# Reading the interface of a minibinder against an Mth938-like domain-containing protein

Target, an Mth938-like domain-containing protein: MKLQSDPHSGAHTITGYGDGYVEINQIAYSHAVLLRSDGEILAWPVASFDDLASAHFADMAILKPELILIGTGKRQRFPRPELLKTLIDAKIGFEVMDSQAACRTYNILVGEGRQVLLALIVEAP

Starting minibinder, 67 residues: GPLPADMTFDFDGFTEEQAEIYRQQFLERKERFANLFASPEHKEEARQYFAARAKSAEEYLERKRQQ

Co-folded model of the target and the binder:
Amino acid sequence: MKLQSDPHSGAHTITGYGDGYVEINQIAYSHAVLLRSDGEILAWPVASFDDLASAHFADMAILKPELILIGTGKRQRFPRPELLKTLIDAKIGFEVMDSQAACRTYNILVGEGRQVLLALIVEAP
Amino acid sequence: GPLPADMTFDFDGFTEEQAEIYRQQFLERKERFANLFASPEHKEEARQYFAARAKSAEEYLERKRQQ
């Protein structure tokens, strides 16, 4: 599915998301990513929502973002709150939604100039 | 809109304490998250999205208390 993006933002934008892939600046990735609008696209070693552990949230926190958008795959699912303790204690803003919604929200906020970390689960087909 | 249209939220498997943490987090973060958006329409969508999430957690907590 193609997503609407602002090609003049100068930031990384999500141009597609579907079964087994995310497309960032029109390049497809077949794995989960940690993506800052102004940083590198990092491979995130999370194959599914059920793989989430405290270390994965620590990976997000190290990047010290203004906001973390967590895309949980095809369905919105809430991590057990114990996994979020590092983010909550550090007062790092985060929001959880299905991955397609996370991609759309990311593009809008980045297009408005926000610095957002997208932690995006890409589920295998 | 940018946010999910489906406001159904599933807390299955959560203890009462875990669900209460989420209910409070949704209420605490609603305005901060809404204020990230420039558009009044997107701000209102964000508020409604968080209110629906808090309501889902509250309904789950009510069911747990009746078990």
């Amino acid at each position: 599915m193609k997503l609407q993006s602002d090609p003049h933002s100068g930031a990384h934008t999500i141009t597609g998301y579907g079964d087994g892939y995310v497309e960032i600046n029109q390049i497809a990735y077949s794995h989960a990513v940690l993506l800052r609008s102004d940083g590198e696209i990092l491979a995130w070693p999370v194959a599914s929502f059920d793989d989430l552990a405290s270390a994965h949230f620590a990976d997000m926190a190290i990047l010290k973002p203004e906001l973390i958008l967590i895309g949980t795959g095809k369905r919105q699912r809430f991590p057990r709150p114990e996994l979020l303790k590092t983010l909550i204690d550090a007062k790092i803003g985060f929001e959880v939604m299905d991955s397609q919604a996370a991609c759309r929200t990311y593009n809008i906020l980045v297009g408005e100039g926000r610095q957002v970390l997208l932690a995006l689960i890409v589920e295998a087909p | 809109g940018p946010l999910p249209a489906d406001m159904t939220f599933d807390f299955d498997g959560f203890t009462e304490e875990q669900a209460e943490i989420y209910r409070q987090q949704f209420l605490e973060r609603k305005e901060r998250f809404a204020n990230l958006f420039a558009s009044p329409e997107h701000k209102e969508e964000a508020r409604q999205y968080f209110a629906a999430r808090a309501k889902s957690a509250e309904e789950y907590l009510e069911r747990k208390r009746q078990q």

The site has a hydrophobic patch at target F78, P79 and P81, bordered by R80 and E82. It runs across an exposed strand (F94 to M97) and neighboring L67 to a helix bearing T105, I108, L109 and E112, with R114 just beyond. The binder covers it with an N-terminal loop, two helices and the loop connecting them. Nothing here was measured: the structures and all effects on binding are model predictions.

Each round modifies the reference, meaning the best design so far, and is judged against it.

## Round 1: L3Y

L3Y, in the binder's N-terminal loop, is predicted to be very harmful. Leucine rests against target M97, whereas the tyrosine variant cannot be placed reliably on the target. The larger, rigid ring may not fit there.

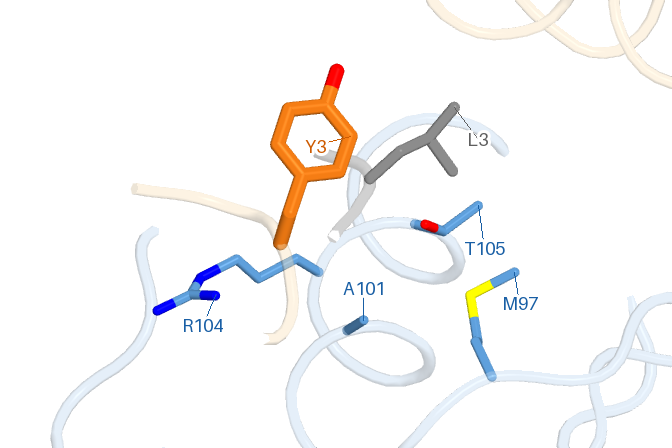
L3Y overlaid on the earlier pose, with the old side chain gray, the new one orange, and target M97, A101, R104 and T105 blue. Here and below, any dashes link polar atoms that lie close in one sampled model; some don't hold up in repeat predictions, and the text doesn't count them.

## Round 2: D10E

D10E, further along that loop, is computed to be favorable and becomes part of the reference. Aspartate only grazes target R75 and F78, and glutamate makes no lasting contact. The change keeps the negative charge and extends its reach, but the contacts don't explain the gain.

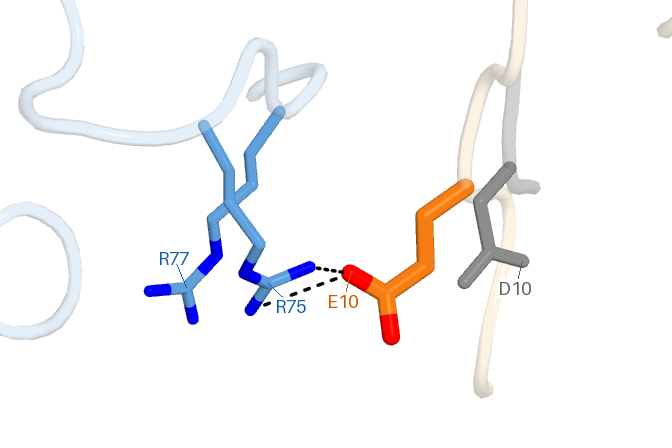
D10E with target R75 and R77.

## Round 3: E10F and Q18E

Combining E10F with Q18E in helix 1 is expected to give a much weaker binder. F10 gains contact with target Q76 and F78, while binder F9 loses F78. Binder Q18 hydrogen-bonds to target E82; E18 instead forms a salt bridge with target R80, still touching P81. A carboxylate near E82 may be repelled, or the new ring may crowd the loop, but the effects can't be separated.

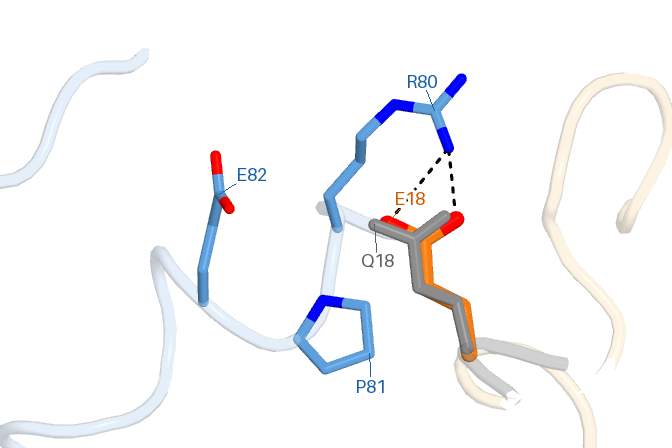
Q18E with target R80, P81 and E82.

## Round 4: F9V

The loop change F9V is predicted to be helpful and is carried forward. Valine touches target F78 as phenylalanine does, so a ring seems unnecessary here. A β-branched residue might steady the loop, although the contacts show no clear benefit: binder L3 and Y49 lose hydrogen bonds to target R104 and V96, respectively.

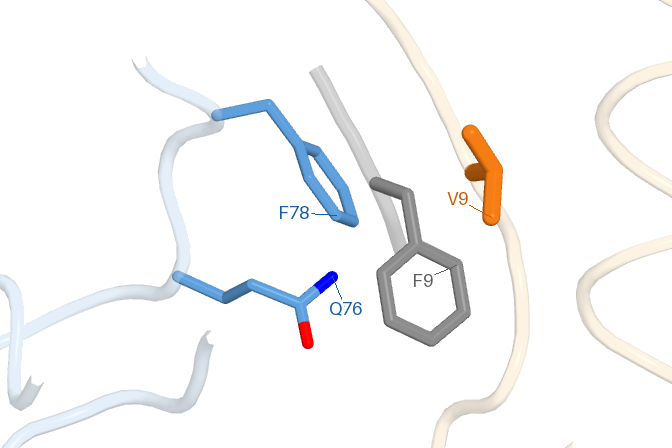
F9V beside target Q76 and F78.

## Round 5: Q18V

Q18V is computed to be strongly unfavorable. Glutamine lies against target P81 and E82 and hydrogen-bonds to the latter; with valine, no dependable binding mode emerges. Valine, like the glutamate in round 3, lacks a side-chain donor, suggesting that the amide matters.

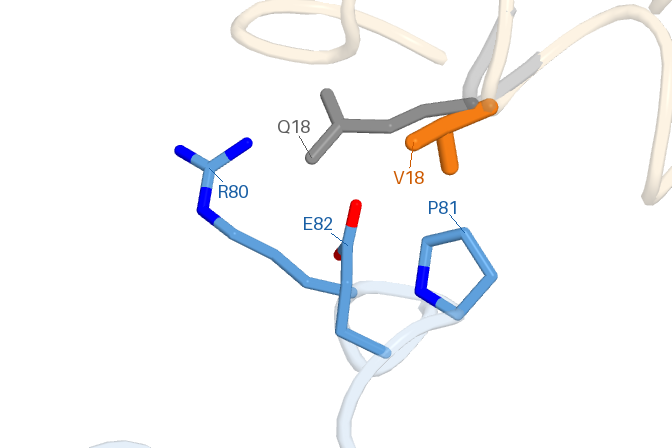
Q18V superimposed on the earlier pose, with target R80, P81 and E82.

## Round 6: F33L and H42E

Together, F33L in helix 1 and H42E in helix 2 are predicted to be very harmful. In the reference, F33 meets target L67 and E95, and H42 meets target I108. The variant docks differently, with L33 against target E40 and E42 lacking a stable partner. Either change could be responsible.

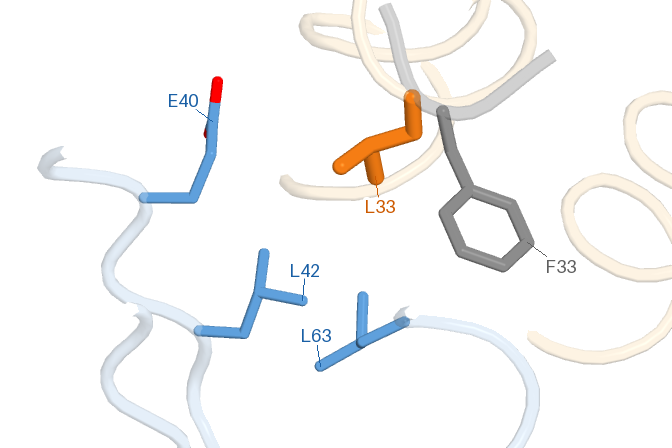
F33L with target E40, L42 and L63, the old binder overlaid on the new pose.

## Round 7: F14W

With F14W, just before helix 1, the design is expected to be a far weaker binder. Phenylalanine nestles among target F78, R80 and P81. Tryptophan keeps F78 and P81 and hydrogen-bonds to the P79 backbone, but the binder shifts. Despite new contacts elsewhere, its P2 loses target T105 and I108, and its P4 loses M97. Making room for the indole plausibly costs more than it returns.

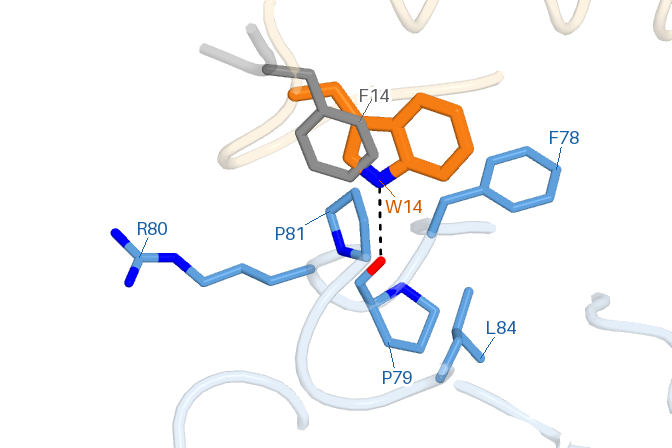
F14W among target F78, P79, R80, P81 and L84.

## Round 8: F33I and A38S

F33I, paired with A38S in the connecting loop, is computed to be favorable, and both enter the reference. Isoleucine keeps target L67 but gives up E95, while serine preserves the backbone hydrogen bond to target E112. Binder R53 gains a salt bridge with E95, and binder H42 leaves target I108. Removing the ring may free E95 for a charged partner, though neither change is tested alone.

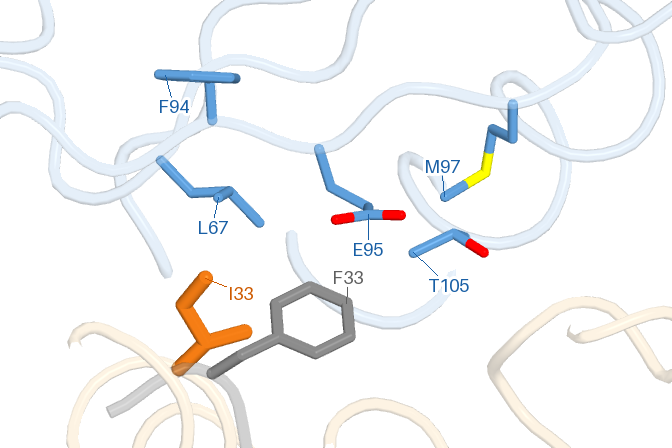
F33I with target L67, F94, E95, M97 and T105.

## Round 9: Q25Y

In the middle of helix 1, Q25Y is predicted to be highly harmful. Glutamine leans on target I88; tyrosine instead contacts F94 and hydrogen-bonds to its backbone. Meanwhile binder R29 loses target G93, and binder R32 loses its bond to the target K91 backbone. The ring may be displacing these arginines.

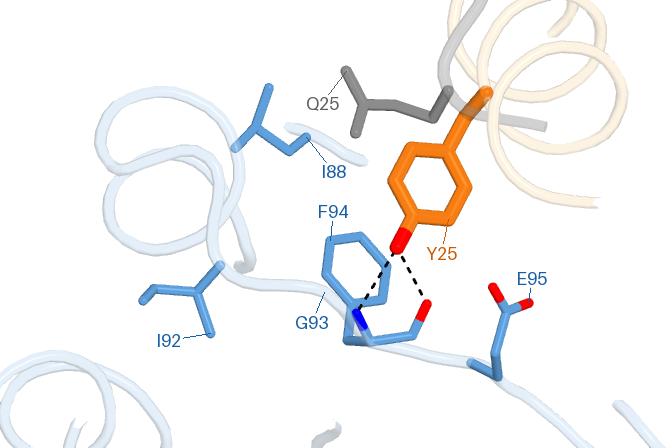
Q25Y near target I88, G93 and F94.

## Round 10: R29Y

One helical turn along, R29Y is computed to be very unfavorable. Arginine lies over target G93, and the tyrosine variant has no trustworthy placement. A slim, flexible side chain probably suits this stretch of target backbone better than a ring.

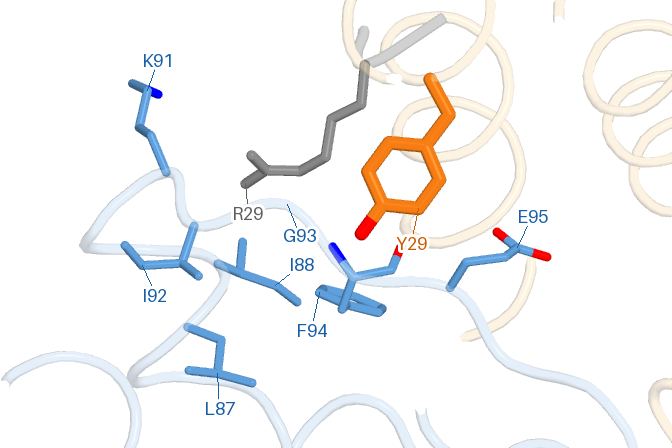
R29Y overlaid on the earlier pose, with target I88, K91, G93 and E95.

## Round 11: F14R

F14R is expected to make a much weaker binder. The reference ring contacts target F78, R80 and P81, but with arginine the model settles on no clear complex. Positive charge beside R80 is a likely liability, and together with round 7 this suggests that both size and hydrophobicity matter.

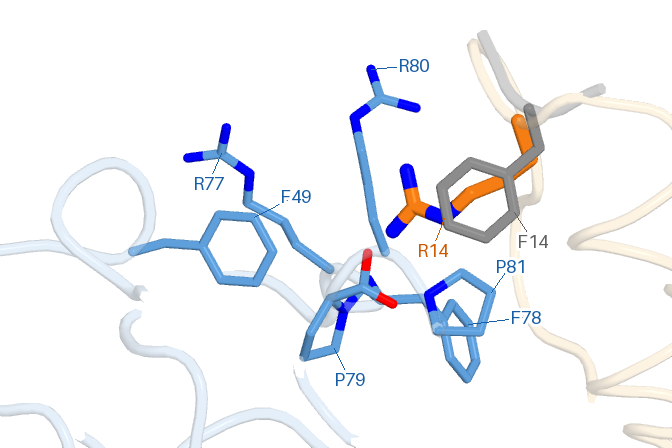
F14R superimposed on the earlier pose, with target F78, R80 and P81.

## Round 12: Y22E

The helix 1 change Y22E is predicted to be severely harmful. Tyrosine covers target F78, P79 and P81 and hydrogen-bonds to the P79 backbone. Glutamate bonds to target Q76 in a different docking arrangement, presumably because it supplies neither the flat nonpolar face nor the donor.

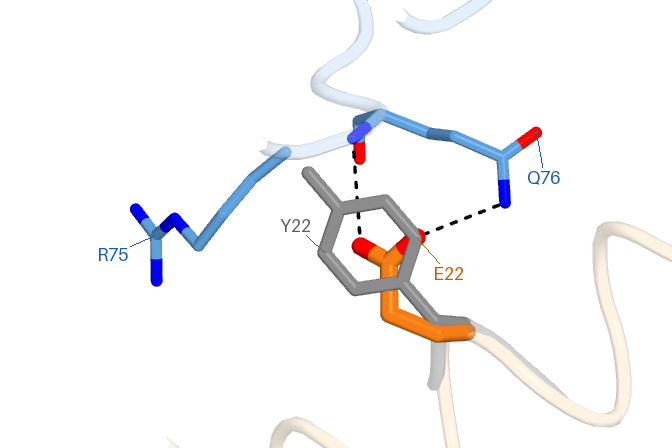
Y22E with target R75 and Q76, the old binder overlaid on the new pose.

## Round 13: R32M

R32M, late in helix 1, is predicted to be harmless but no real improvement, so the reference keeps arginine. The hydrogen bond to the target K91 backbone gives way to glancing contact with E66 and G93. That bond appears dispensable on its own.

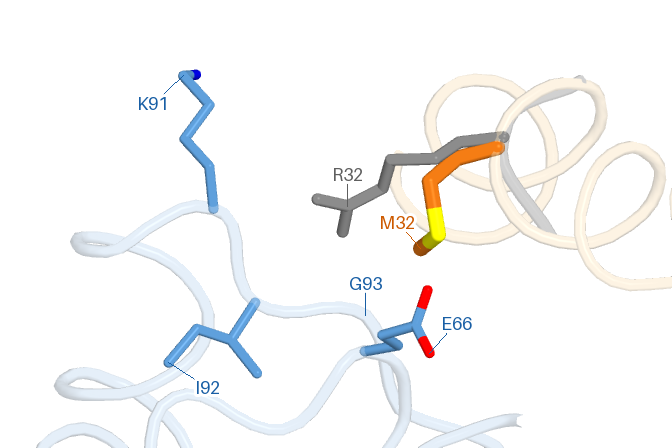
R32M with target E66, K91, I92 and G93.

## Round 14: D6L

Back in the N-terminal loop, D6L is computed to be strongly unfavorable. Aspartate only brushes target Q76, and leucine finds no consistent partner. Binder T8 loses its backbone hydrogen bond to Q76, and binder R32 its bond to target K91. Direct contacts explain little, so aspartate may help by shaping the loop.

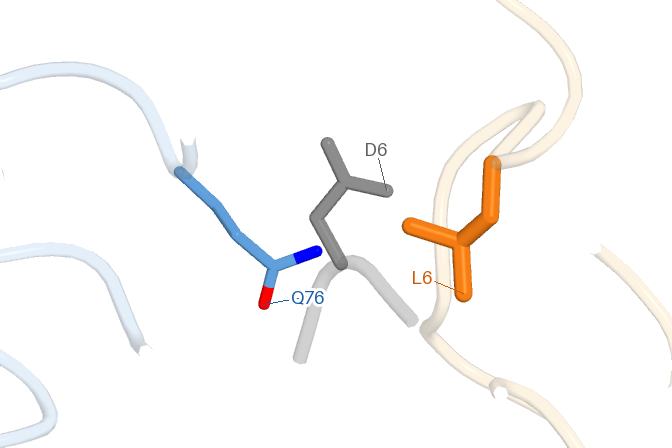
D6L near target Q76, the old binder overlaid on the new pose.

## Round 15: E10D and Q25Y

The variant carrying E10D and Q25Y is expected to be a weaker binder. E10 skims target F78, while D10 holds no contact. Y25 again trades target I88 for F94, with the same losses at binder R29 and R32, and binder F11 also leaves F78. The penalty is smaller than for Q25Y alone, for reasons the contacts leave unclear.

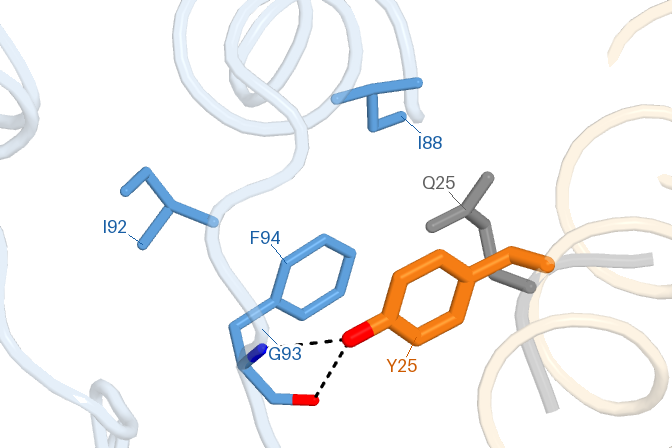
Q25Y with target I88, I92, G93 and F94.

## Round 16: R29Y and F37D

R29Y with F37D in the connecting loop is predicted to be very harmful. R29 and F37 contact target G93 and L109, respectively, and the variant cannot be docked with confidence. Aspartate seems a poor partner for leucine, but R29Y is already damaging alone, so the cost of F37D is unknown.

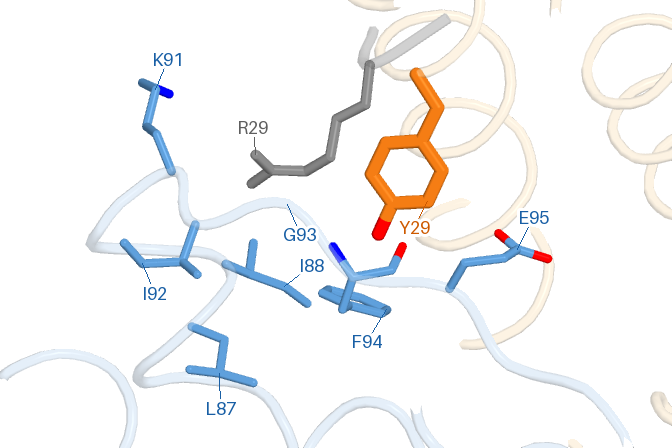
R29Y laid over the earlier pose, with target I88, K91, G93 and F94.

## Round 17: F37W

F37W is computed to be highly unfavorable. Phenylalanine sits against target L109, whereas tryptophan leaves the binder's position uncertain. Since both are aromatic, excess bulk is a plausible cause.

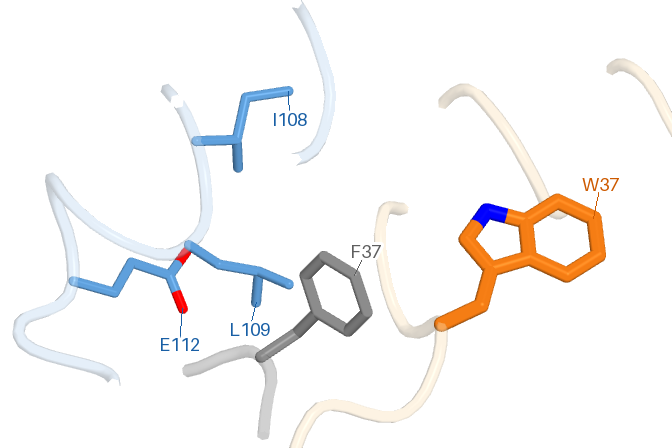
F37W overlaid on the earlier pose, with target I108, L109 and E112.

## The resulting design

The best design comes from round 8 and carries F9V, D10E, F33I and A38S. It is expected to be a much stronger binder than the start, and its interface is modelled with confidence.

Its sequence: GPLPADMTVEFDGFTEEQAEIYRQQFLERKERIANLFSSPEHKEEARQYFAARAKSAEEYLERKRQQ

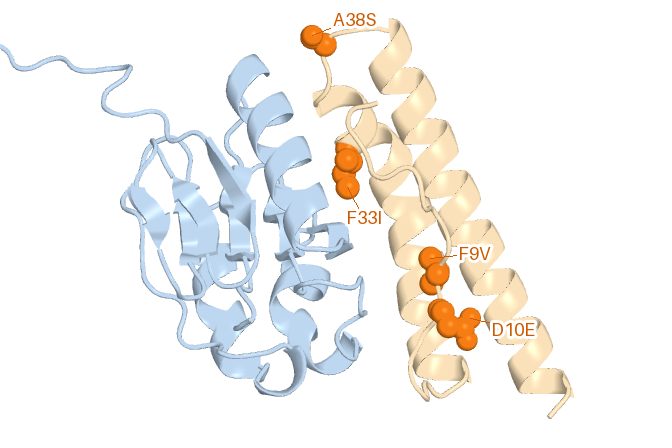
The whole final complex, with the target pale blue, the binder pale orange and side chains that differ from the start as orange spheres.

## What this target wants from a binder

At the target's F78 to P81 patch, the predictions favor closely fitted aromatics: binder F14 and Y22, supported by F11 and F26, with valine sufficient at position 9. Beside them, binder Q18 offers a neutral donor to target E82.

Across the middle, they favor flexible binder Q25 and R29 over tyrosines, with I33 on target L67 and R53 paired with target E95. In the connecting loop, binder F37 meets target L109, while the backbone at positions 35, 36 and 38 bonds to target R114 and E112. Binder I33 and S38 are supported only as a pair.

The predictions argue against larger rings at binder positions 14 and 37, tyrosine at 3, and charge at 14 or 22. Position 32 tolerates methionine, yet D6 and E10 are preferred despite scant contact. Judge a change by the whole modelled interface, because a new hydrogen bond here often comes with losses elsewhere.